# Substitutions in a minibinder against acyl carrier protein

The target was the acyl carrier protein of a Rhodospirillaceae bacterium.

Target sequence: MMNTVGAILHDVLKIPKAEISLDLSINSIQEWDSLAHLELMMYLEEAYSLVIDEDSIIECGSAAGLCEKLNLPL

Starting binder sequence: MDRYERIFRIIYRLFNRGRFRLVVIFMRAIVERLEDIDEDDEDELWWLIENVEEEEDPDKIEEYIEKFKELVLKVLSQ

The predicted pose of the binder on its target:
């Protein structure tokens, strides 16, 4: 699958492409609040078979963390 | 907006799968996002979350979730 973390953040959370960078994180912009993050985690469980727990919720709280956890480029 | 409808749909899906710890995480996130809520309603919401967290009977857990949803929707309609 040729998906990127940037595409996921844009398509799922509606984050403008111009705001996407490795430094982007939960609560750093209004589109990525705690509820949006939990919705994102549910999408990732279904689409990427991510195991969701308290640790992965924290680890996936940044674009860099998502790249590492999903083994995808930005 | 339909944001909370989507969130509660997720909560019931998690409940039906026995993912009660995630249910609690979602419920807490909802209360933290509610604005201009009176103290009595907020106290009841946190009390309901505590009961979901402590209860072992799924039928009672579902009842607490339904009461939580009803109160959240009431708060959002104000």
């Amino acid at each position: 699958m040729m998906n990127t973390v940037g595409a996921i953040l844009h398509d799922v959370l509606k984050i403008p492409k111009a705001e996407i960078s490795l430094d982007l994180s939960i609560n750093s912009i209004q589109e990525w609040d705690s509820l949006a993050h939990l919705e994102l985690m549910m999408y990732l469980e279904e689409a990427y078979s991510l195991v969701i727990d308290e640790d992965s919720i924290i680890e996936c709280g940044s674009a860099a963390g998502l790249c590492e956890k999903l083994n995808l480029p930005l | 907006m339909d944001r909370y409808e989507r969130i509660f749909r997720i909560i019931y899906r998690l409940f039906n799968r026995g993912r009660f710890r995630l249910v609690v995480i979602f419920m807490r996130a909802i209360v933290e996002r509610l604005e201009d809520i009176d103290e009595d309603d907020e106290d009841e919401l946190w009390w309901l979350i505590e009961n979901v967290e402590e209860e072992e009977d799924p039928d009672k857990i579902e009842e607490y979730i339904e009461k939580f949803k009803e109160l959240v929707l009431k708060v959002l309609s104000q």

All structures and binding effects described here came from computation rather than measurement.

1. Predicted binding strength for p.Arg17Phe was far lower than for the starting design, which remained the incumbent. The binder's Arg17, on helix 1, had only grazed target Glu45, and phenylalanine found no lasting partner. Binder Arg3 gained a salt bridge to target Glu39, but binder Arg19 lost its hydrogen bond to the target's Ile52 backbone, and binder Ile25 left target Glu54. An aromatic ring at this edge may have unsettled the neighbouring contacts.

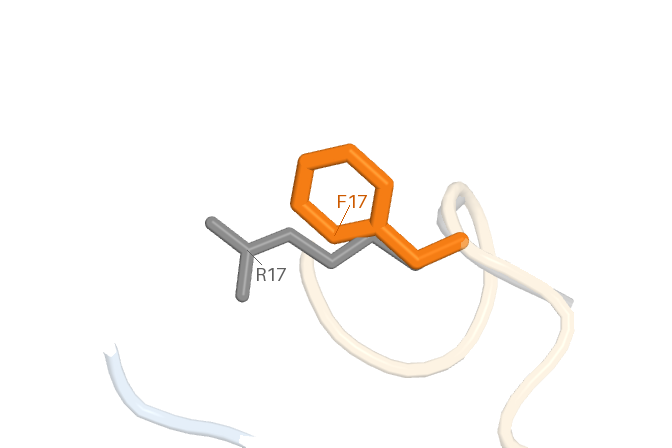
Close-up of p.Arg17Phe with the old binder laid onto the new pose, showing the old side chain in gray and the new in orange, with no target residue (blue in other close-ups) near enough to draw. Here and below, any dashes link polar atoms that lie close in one sampled model; the text goes by what most predictions agree on, which may be fewer bonds.

2. The p.Arg33Val substitution was predicted to improve binding, and the variant became the incumbent. On binder helix 2, valine gave up arginine's salt bridge to target Asp33 but still rested against target Asp33 and Leu35. Binder Ala29 and Ile30 gained packing against target Ser34 and Leu35 respectively, and binder Glu32 formed a hydrogen bond to that serine. The compact side chain probably let the helix settle closer.

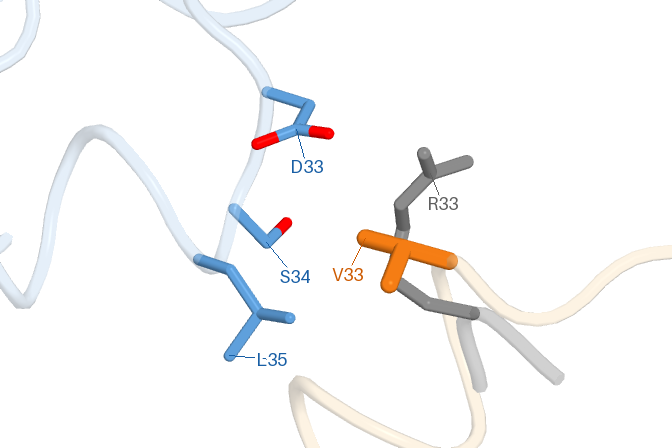
Close-up of p.Arg33Val with target Asp33, Ser34 and Leu35.

3. For p.Ile7Val/p.Lys67Gln, binding was expected to be on par with the incumbent's, and neither substitution was kept. Valine on binder helix 1 met target Leu35 and Glu39 as isoleucine had, suggesting that the extra carbon was dispensable. Binder position 67, on helix 4, made no persistent target contact with either side chain.

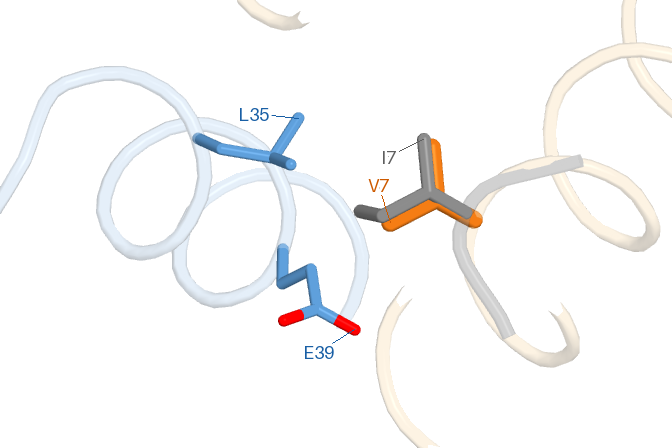
Close-up of p.Ile7Val with target Leu35 and Glu39.

4. Computed binding strength for p.Arg3Ile/p.Arg17Tyr fell far below the incumbent's, and the pair was dropped. The variant could not be placed reliably on the target. Binder Arg3, on helix 1, had formed a salt bridge with target Asp33 and leaned on target Leu35, while binder Arg17 had no stable partner. Losing the bridge was a plausible cause, but so was the aromatic residue at position 17, given step 1.

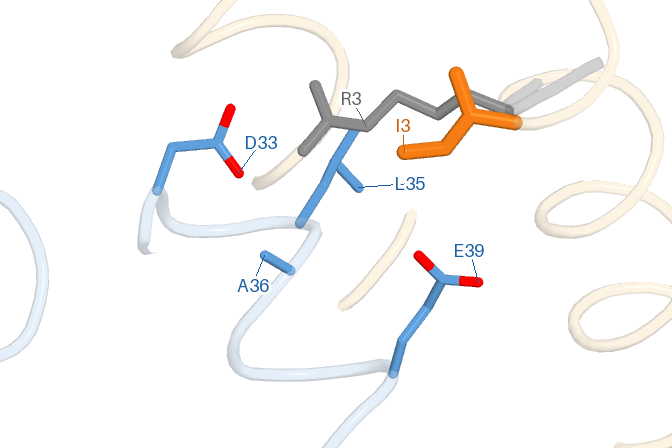
Close-up of p.Arg3Ile, laid onto the earlier design's pose, with target Asp33, Leu35, Ala36 and Glu39.

5. The modelled effect of p.Arg6Tyr/p.Arg13Tyr was to reduce binding, so the incumbent stood. On binder helix 1, Tyr6 lay against target Glu39 but could not reproduce arginine's salt bridge to it. Binder position 13 only brushed target Met42 before and after. The missing charge pair seemed the likelier cause, although the two substitutions were not separated.

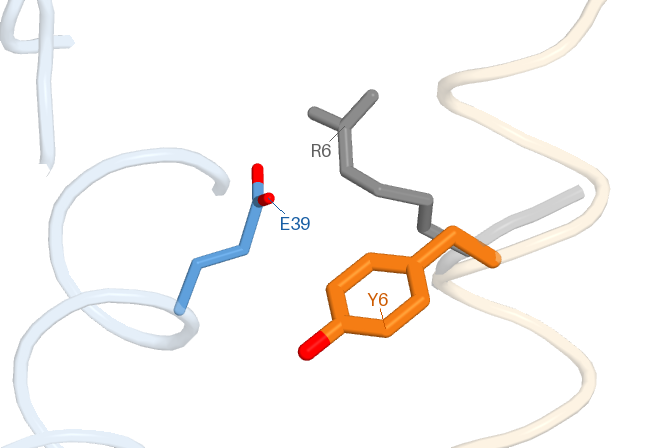
Close-up of p.Arg6Tyr with target Glu39.

6. With p.Arg3Asn/p.Leu22Lys, binding was expected to be much weaker than the incumbent's, and the variant was discarded. No dependable binding arrangement emerged. Neutral asparagine could not replace the salt bridge from binder Arg3 to target Asp33, and lysine put a charge where Leu22, on binder helix 2, had covered the target's hydrophobic Ile52. Either change could have been responsible.

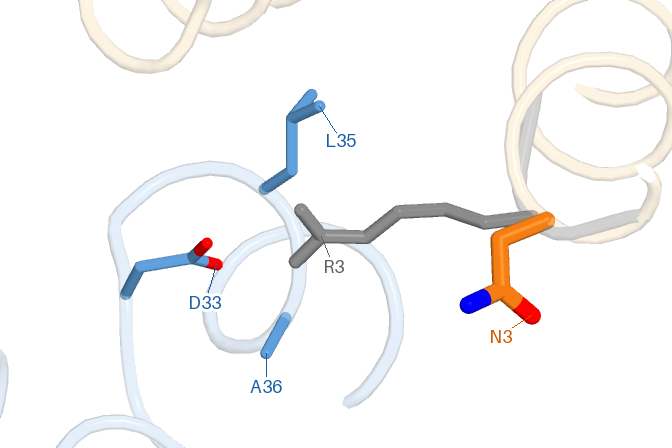
Close-up of p.Arg3Asn, laid onto the earlier design's pose, with target Asp33, Leu35 and Ala36.

7. Predicted binding strength for p.Phe26Gly/p.Val31Ile was higher than for the incumbent, and both helix 2 substitutions were carried forward. Binder Phe26 had pressed against target Leu38 and Met42, whereas glycine scarcely reached Leu38, and binder position 31 stayed out of the interface. Binder Ile10 gained packing with target Leu38 and Glu39, and binder Arg17 replaced Arg19 in the salt bridge to target Glu45. Binder Ile25 and Ala29 lost contact with target Leu38 and Leu35 respectively. Removing the ring may have let helix 1 seat better, but isoleucine also suits a helix better than valine, and neither change was tested alone.

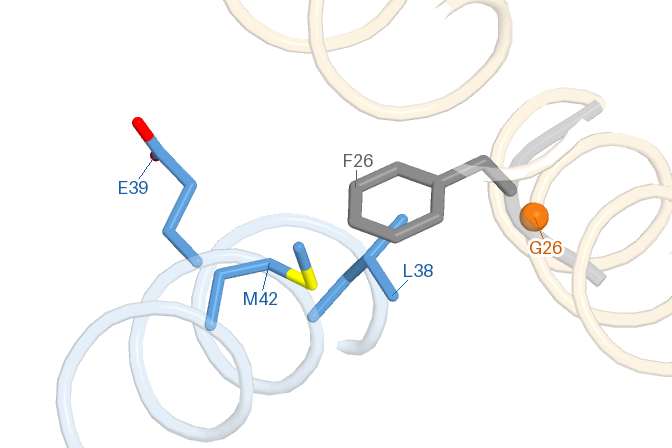
Close-up of p.Phe26Gly with target Leu38, Glu39 and Met42.

8. The p.Ile7Arg/p.Val33Tyr pair was computed to reduce binding sharply and was not kept. Binder Arg7 retained isoleucine's contact with target Leu35 but left target Glu39 for a salt bridge with target Asp33. Binder Tyr33 exchanged packing against target Leu35 for Ser34 and hydrogen-bonded to target Asn27 and Ser34. The binder shifted, bringing its Ile10 and Ile11 onto target Leu35 in place of its Arg3 and Tyr4, and breaking Arg3's salt bridge. The new contacts apparently did not compensate for those displaced.

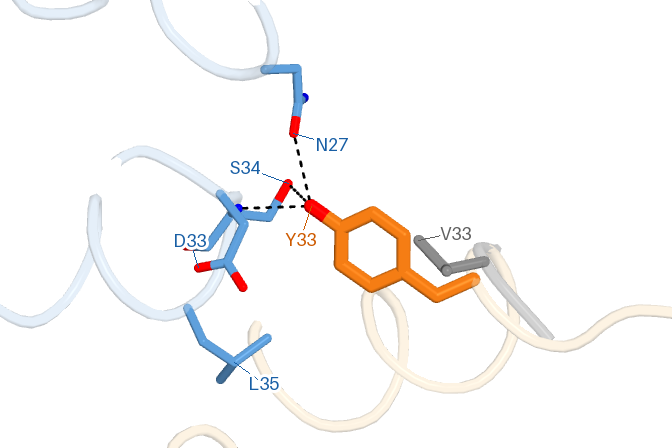
Close-up of p.Val33Tyr, with the old binder laid onto the new pose, showing target Asn27, Asp33, Ser34 and Leu35.

9. For p.Arg17Glu, expected binding matched that of the incumbent, which was retained. Reversing the charge replaced a salt bridge to target Glu45 with two acidic groups close together. However, the binder's loop residue Arg19 resumed its bridge to that glutamate, and binder Ile7 gained contact with target Leu38. Having a second arginine within reach probably cushioned the change.

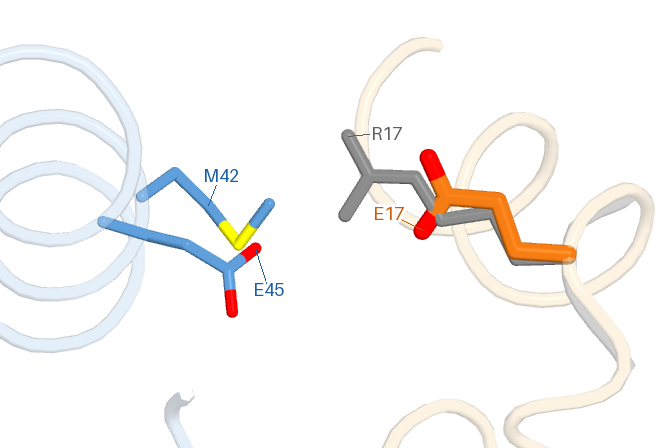
Close-up of p.Arg17Glu with target Met42 and Glu45.

10. Modelled binding strength for p.Arg6His/p.Ile30Leu was far lower than for the incumbent, and the pair was set aside. Binder His6, shorter than arginine and mostly uncharged, touched target Glu39 without a salt bridge. On helix 2, binder Leu30 met target Leu35 more fully than isoleucine had. Binder Arg3 picked up a bridge to target Glu39, while binder Leu14 lost target Met42. Together with step 5, this pointed to a need for Arg6, though neither step isolated it.

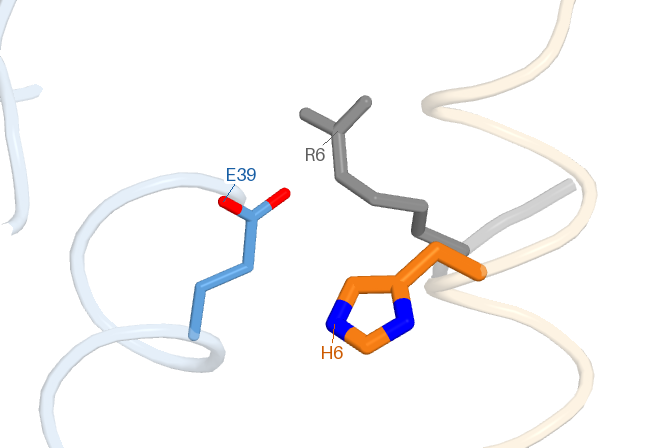
Close-up of p.Arg6His with target Glu39.

11. The p.Leu14Met substitution did essentially nothing to predicted binding and was not adopted. Methionine on binder helix 1 sat against target Met42 as leucine had, although binder Ile10 lost contact with target Leu38. The position appeared to accept either of these similarly sized hydrophobic side chains.

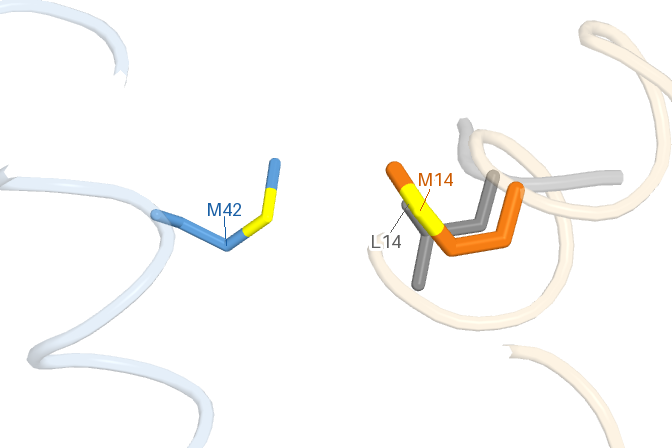
Close-up of p.Leu14Met with target Met42.

12. For p.Arg3Leu/p.Arg13Trp, binding was expected to be far weaker, leaving the incumbent in place. The modelled complex was too uncertain to assign contacts. Leucine removed the charge with which binder Arg3 had paired with target Asp33, and tryptophan added bulk where binder Arg13 had skimmed target Met42. As in steps 4 and 6, replacing Arg3 coincided with losing a defined pose, which implicated it despite the accompanying substitutions.

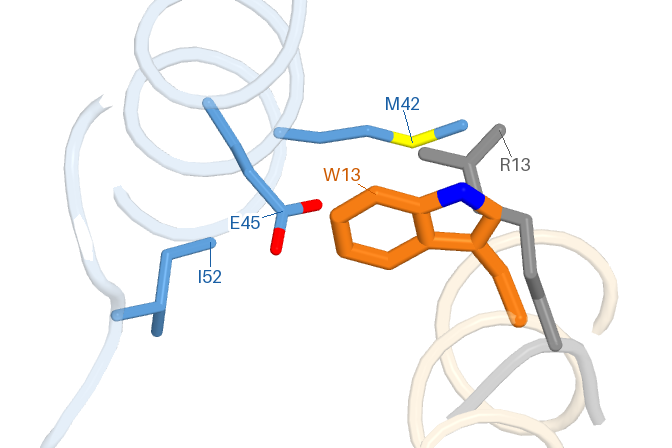
Close-up of p.Arg13Trp with target Met42, Glu45 and Ile52.

13. Computed binding strength for p.Ile7Met/p.Ile10Asn was much lower than for the incumbent, and neither change was kept. Binder Met7 added target Leu38 to isoleucine's contacts, but binder Asn10 lost target Leu38 and Glu39, keeping only Met42. The bridge to target Glu45 passed from binder Arg17 to Arg19, and binder Leu22 left target Asp53. A polar amide in the hydrophobic centre was the likeliest problem, although methionine could have contributed.

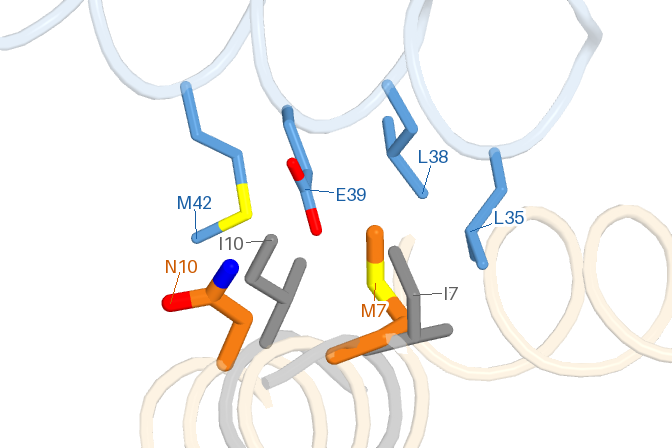
Close-up of p.Ile7Met/p.Ile10Asn with target Leu35, Leu38, Glu39 and Met42.

14. The p.Ile7Val/p.Leu71Ile pair left predicted binding about unchanged, and the incumbent stayed. Binder Val7 held target Leu35 but this time lost target Glu39, while binder position 71, on helix 4, remained outside the interface. As in step 3, a smaller branched side chain seemed sufficient at position 7.

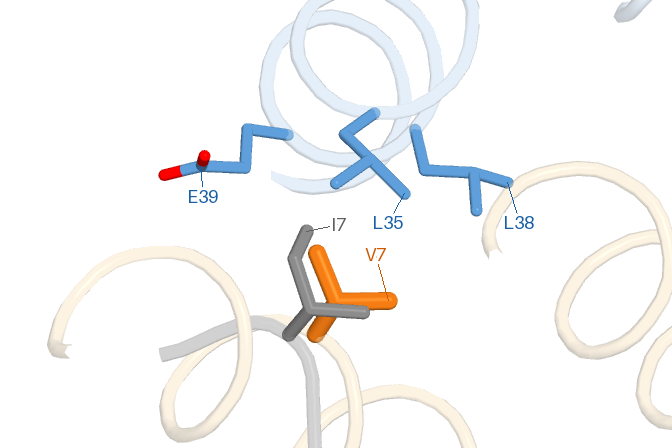
Close-up of p.Ile7Val with target Leu35, Leu38 and Glu39.

15. With p.Arg13Lys, binding was expected to be level with the incumbent's, so the substitution was not carried forward. Binder Arg13 had made only glancing contact with target Met42, whereas lysine formed a salt bridge with target Glu46. Binder Leu14 meanwhile came away from target Met42. The gain and loss may have cancelled, or both may have mattered little.

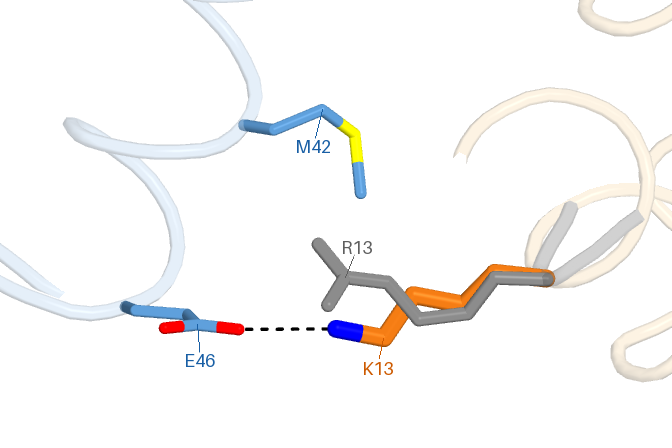
Close-up of p.Arg13Lys with target Met42 and Glu46.

16. Predicted binding strength for p.Arg13Leu/p.Ala29Leu was far below the incumbent's, and the pair was rejected. Binder Leu13 still only brushed target Met42, and binder Leu29 lay against target Ser34 as alanine had. The one contact lost was between binder Leu22 and target Asp53, which did not readily explain so large a drop.

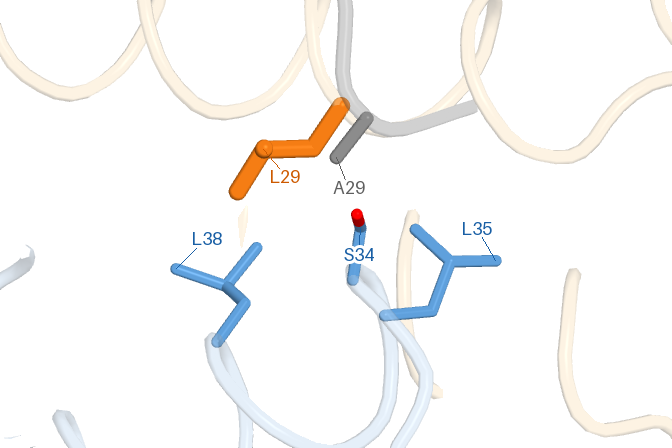
Close-up of p.Ala29Leu with target Ser34, Leu35 and Leu38.

The best design overall was the incumbent from step 7, carrying p.Phe26Gly/p.Val31Ile/p.Arg33Val. It was predicted to bind far better than the starting design, and its interface was modelled with confidence.

Final binder sequence: MDRYERIFRIIYRLFNRGRFRLVVIGMRAIIEVLEDIDEDDEDELWWLIENVEEEEDPDKIEEYIEKFKELVLKVLSQ

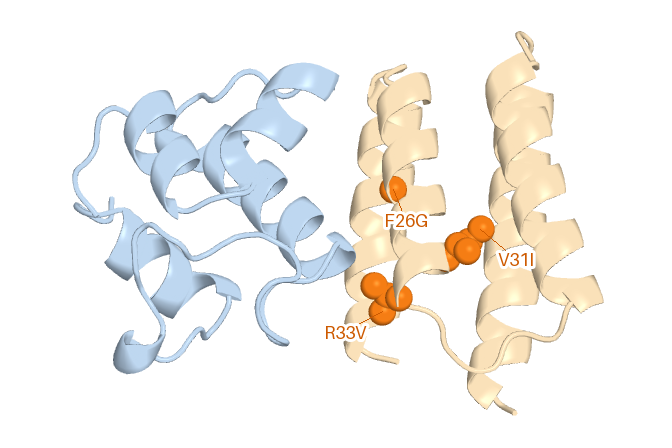
The whole final complex, with the target pale blue, the binder pale orange and side chains that differ from the start as orange spheres.

The predictions favored a binder that covered the target's hydrophobic Leu35, Leu38, Met42 and Ile52 and met the surrounding acidic residues with positive charges. On binder helix 1, that meant arginines at positions 3 and 6, facing target Asp33 and Glu39, and a hydrophobic residue at position 10, all inferred from paired substitutions. Binder position 7 accepted isoleucine or valine, and position 14 leucine or methionine. Either binder Arg17 or Arg19 could pair with target Glu45. On helix 2, binder Leu22 covered target Ile52, and compact valine at binder position 33 gave the only gain traceable to one substitution, while the ring at position 26 was dispensable. Binder Tyr4, Arg21, Ile25 and Glu32 also made contacts but were never varied.

The predictions disfavored phenylalanine at binder position 17. With less certainty about the individual causes, they also argued against removing the binder's Arg3 or Arg6, placing polar or charged side chains at its positions 7, 10 or 22, and introducing large hydrophobic or aromatic ones at its positions 13, 29 or 33.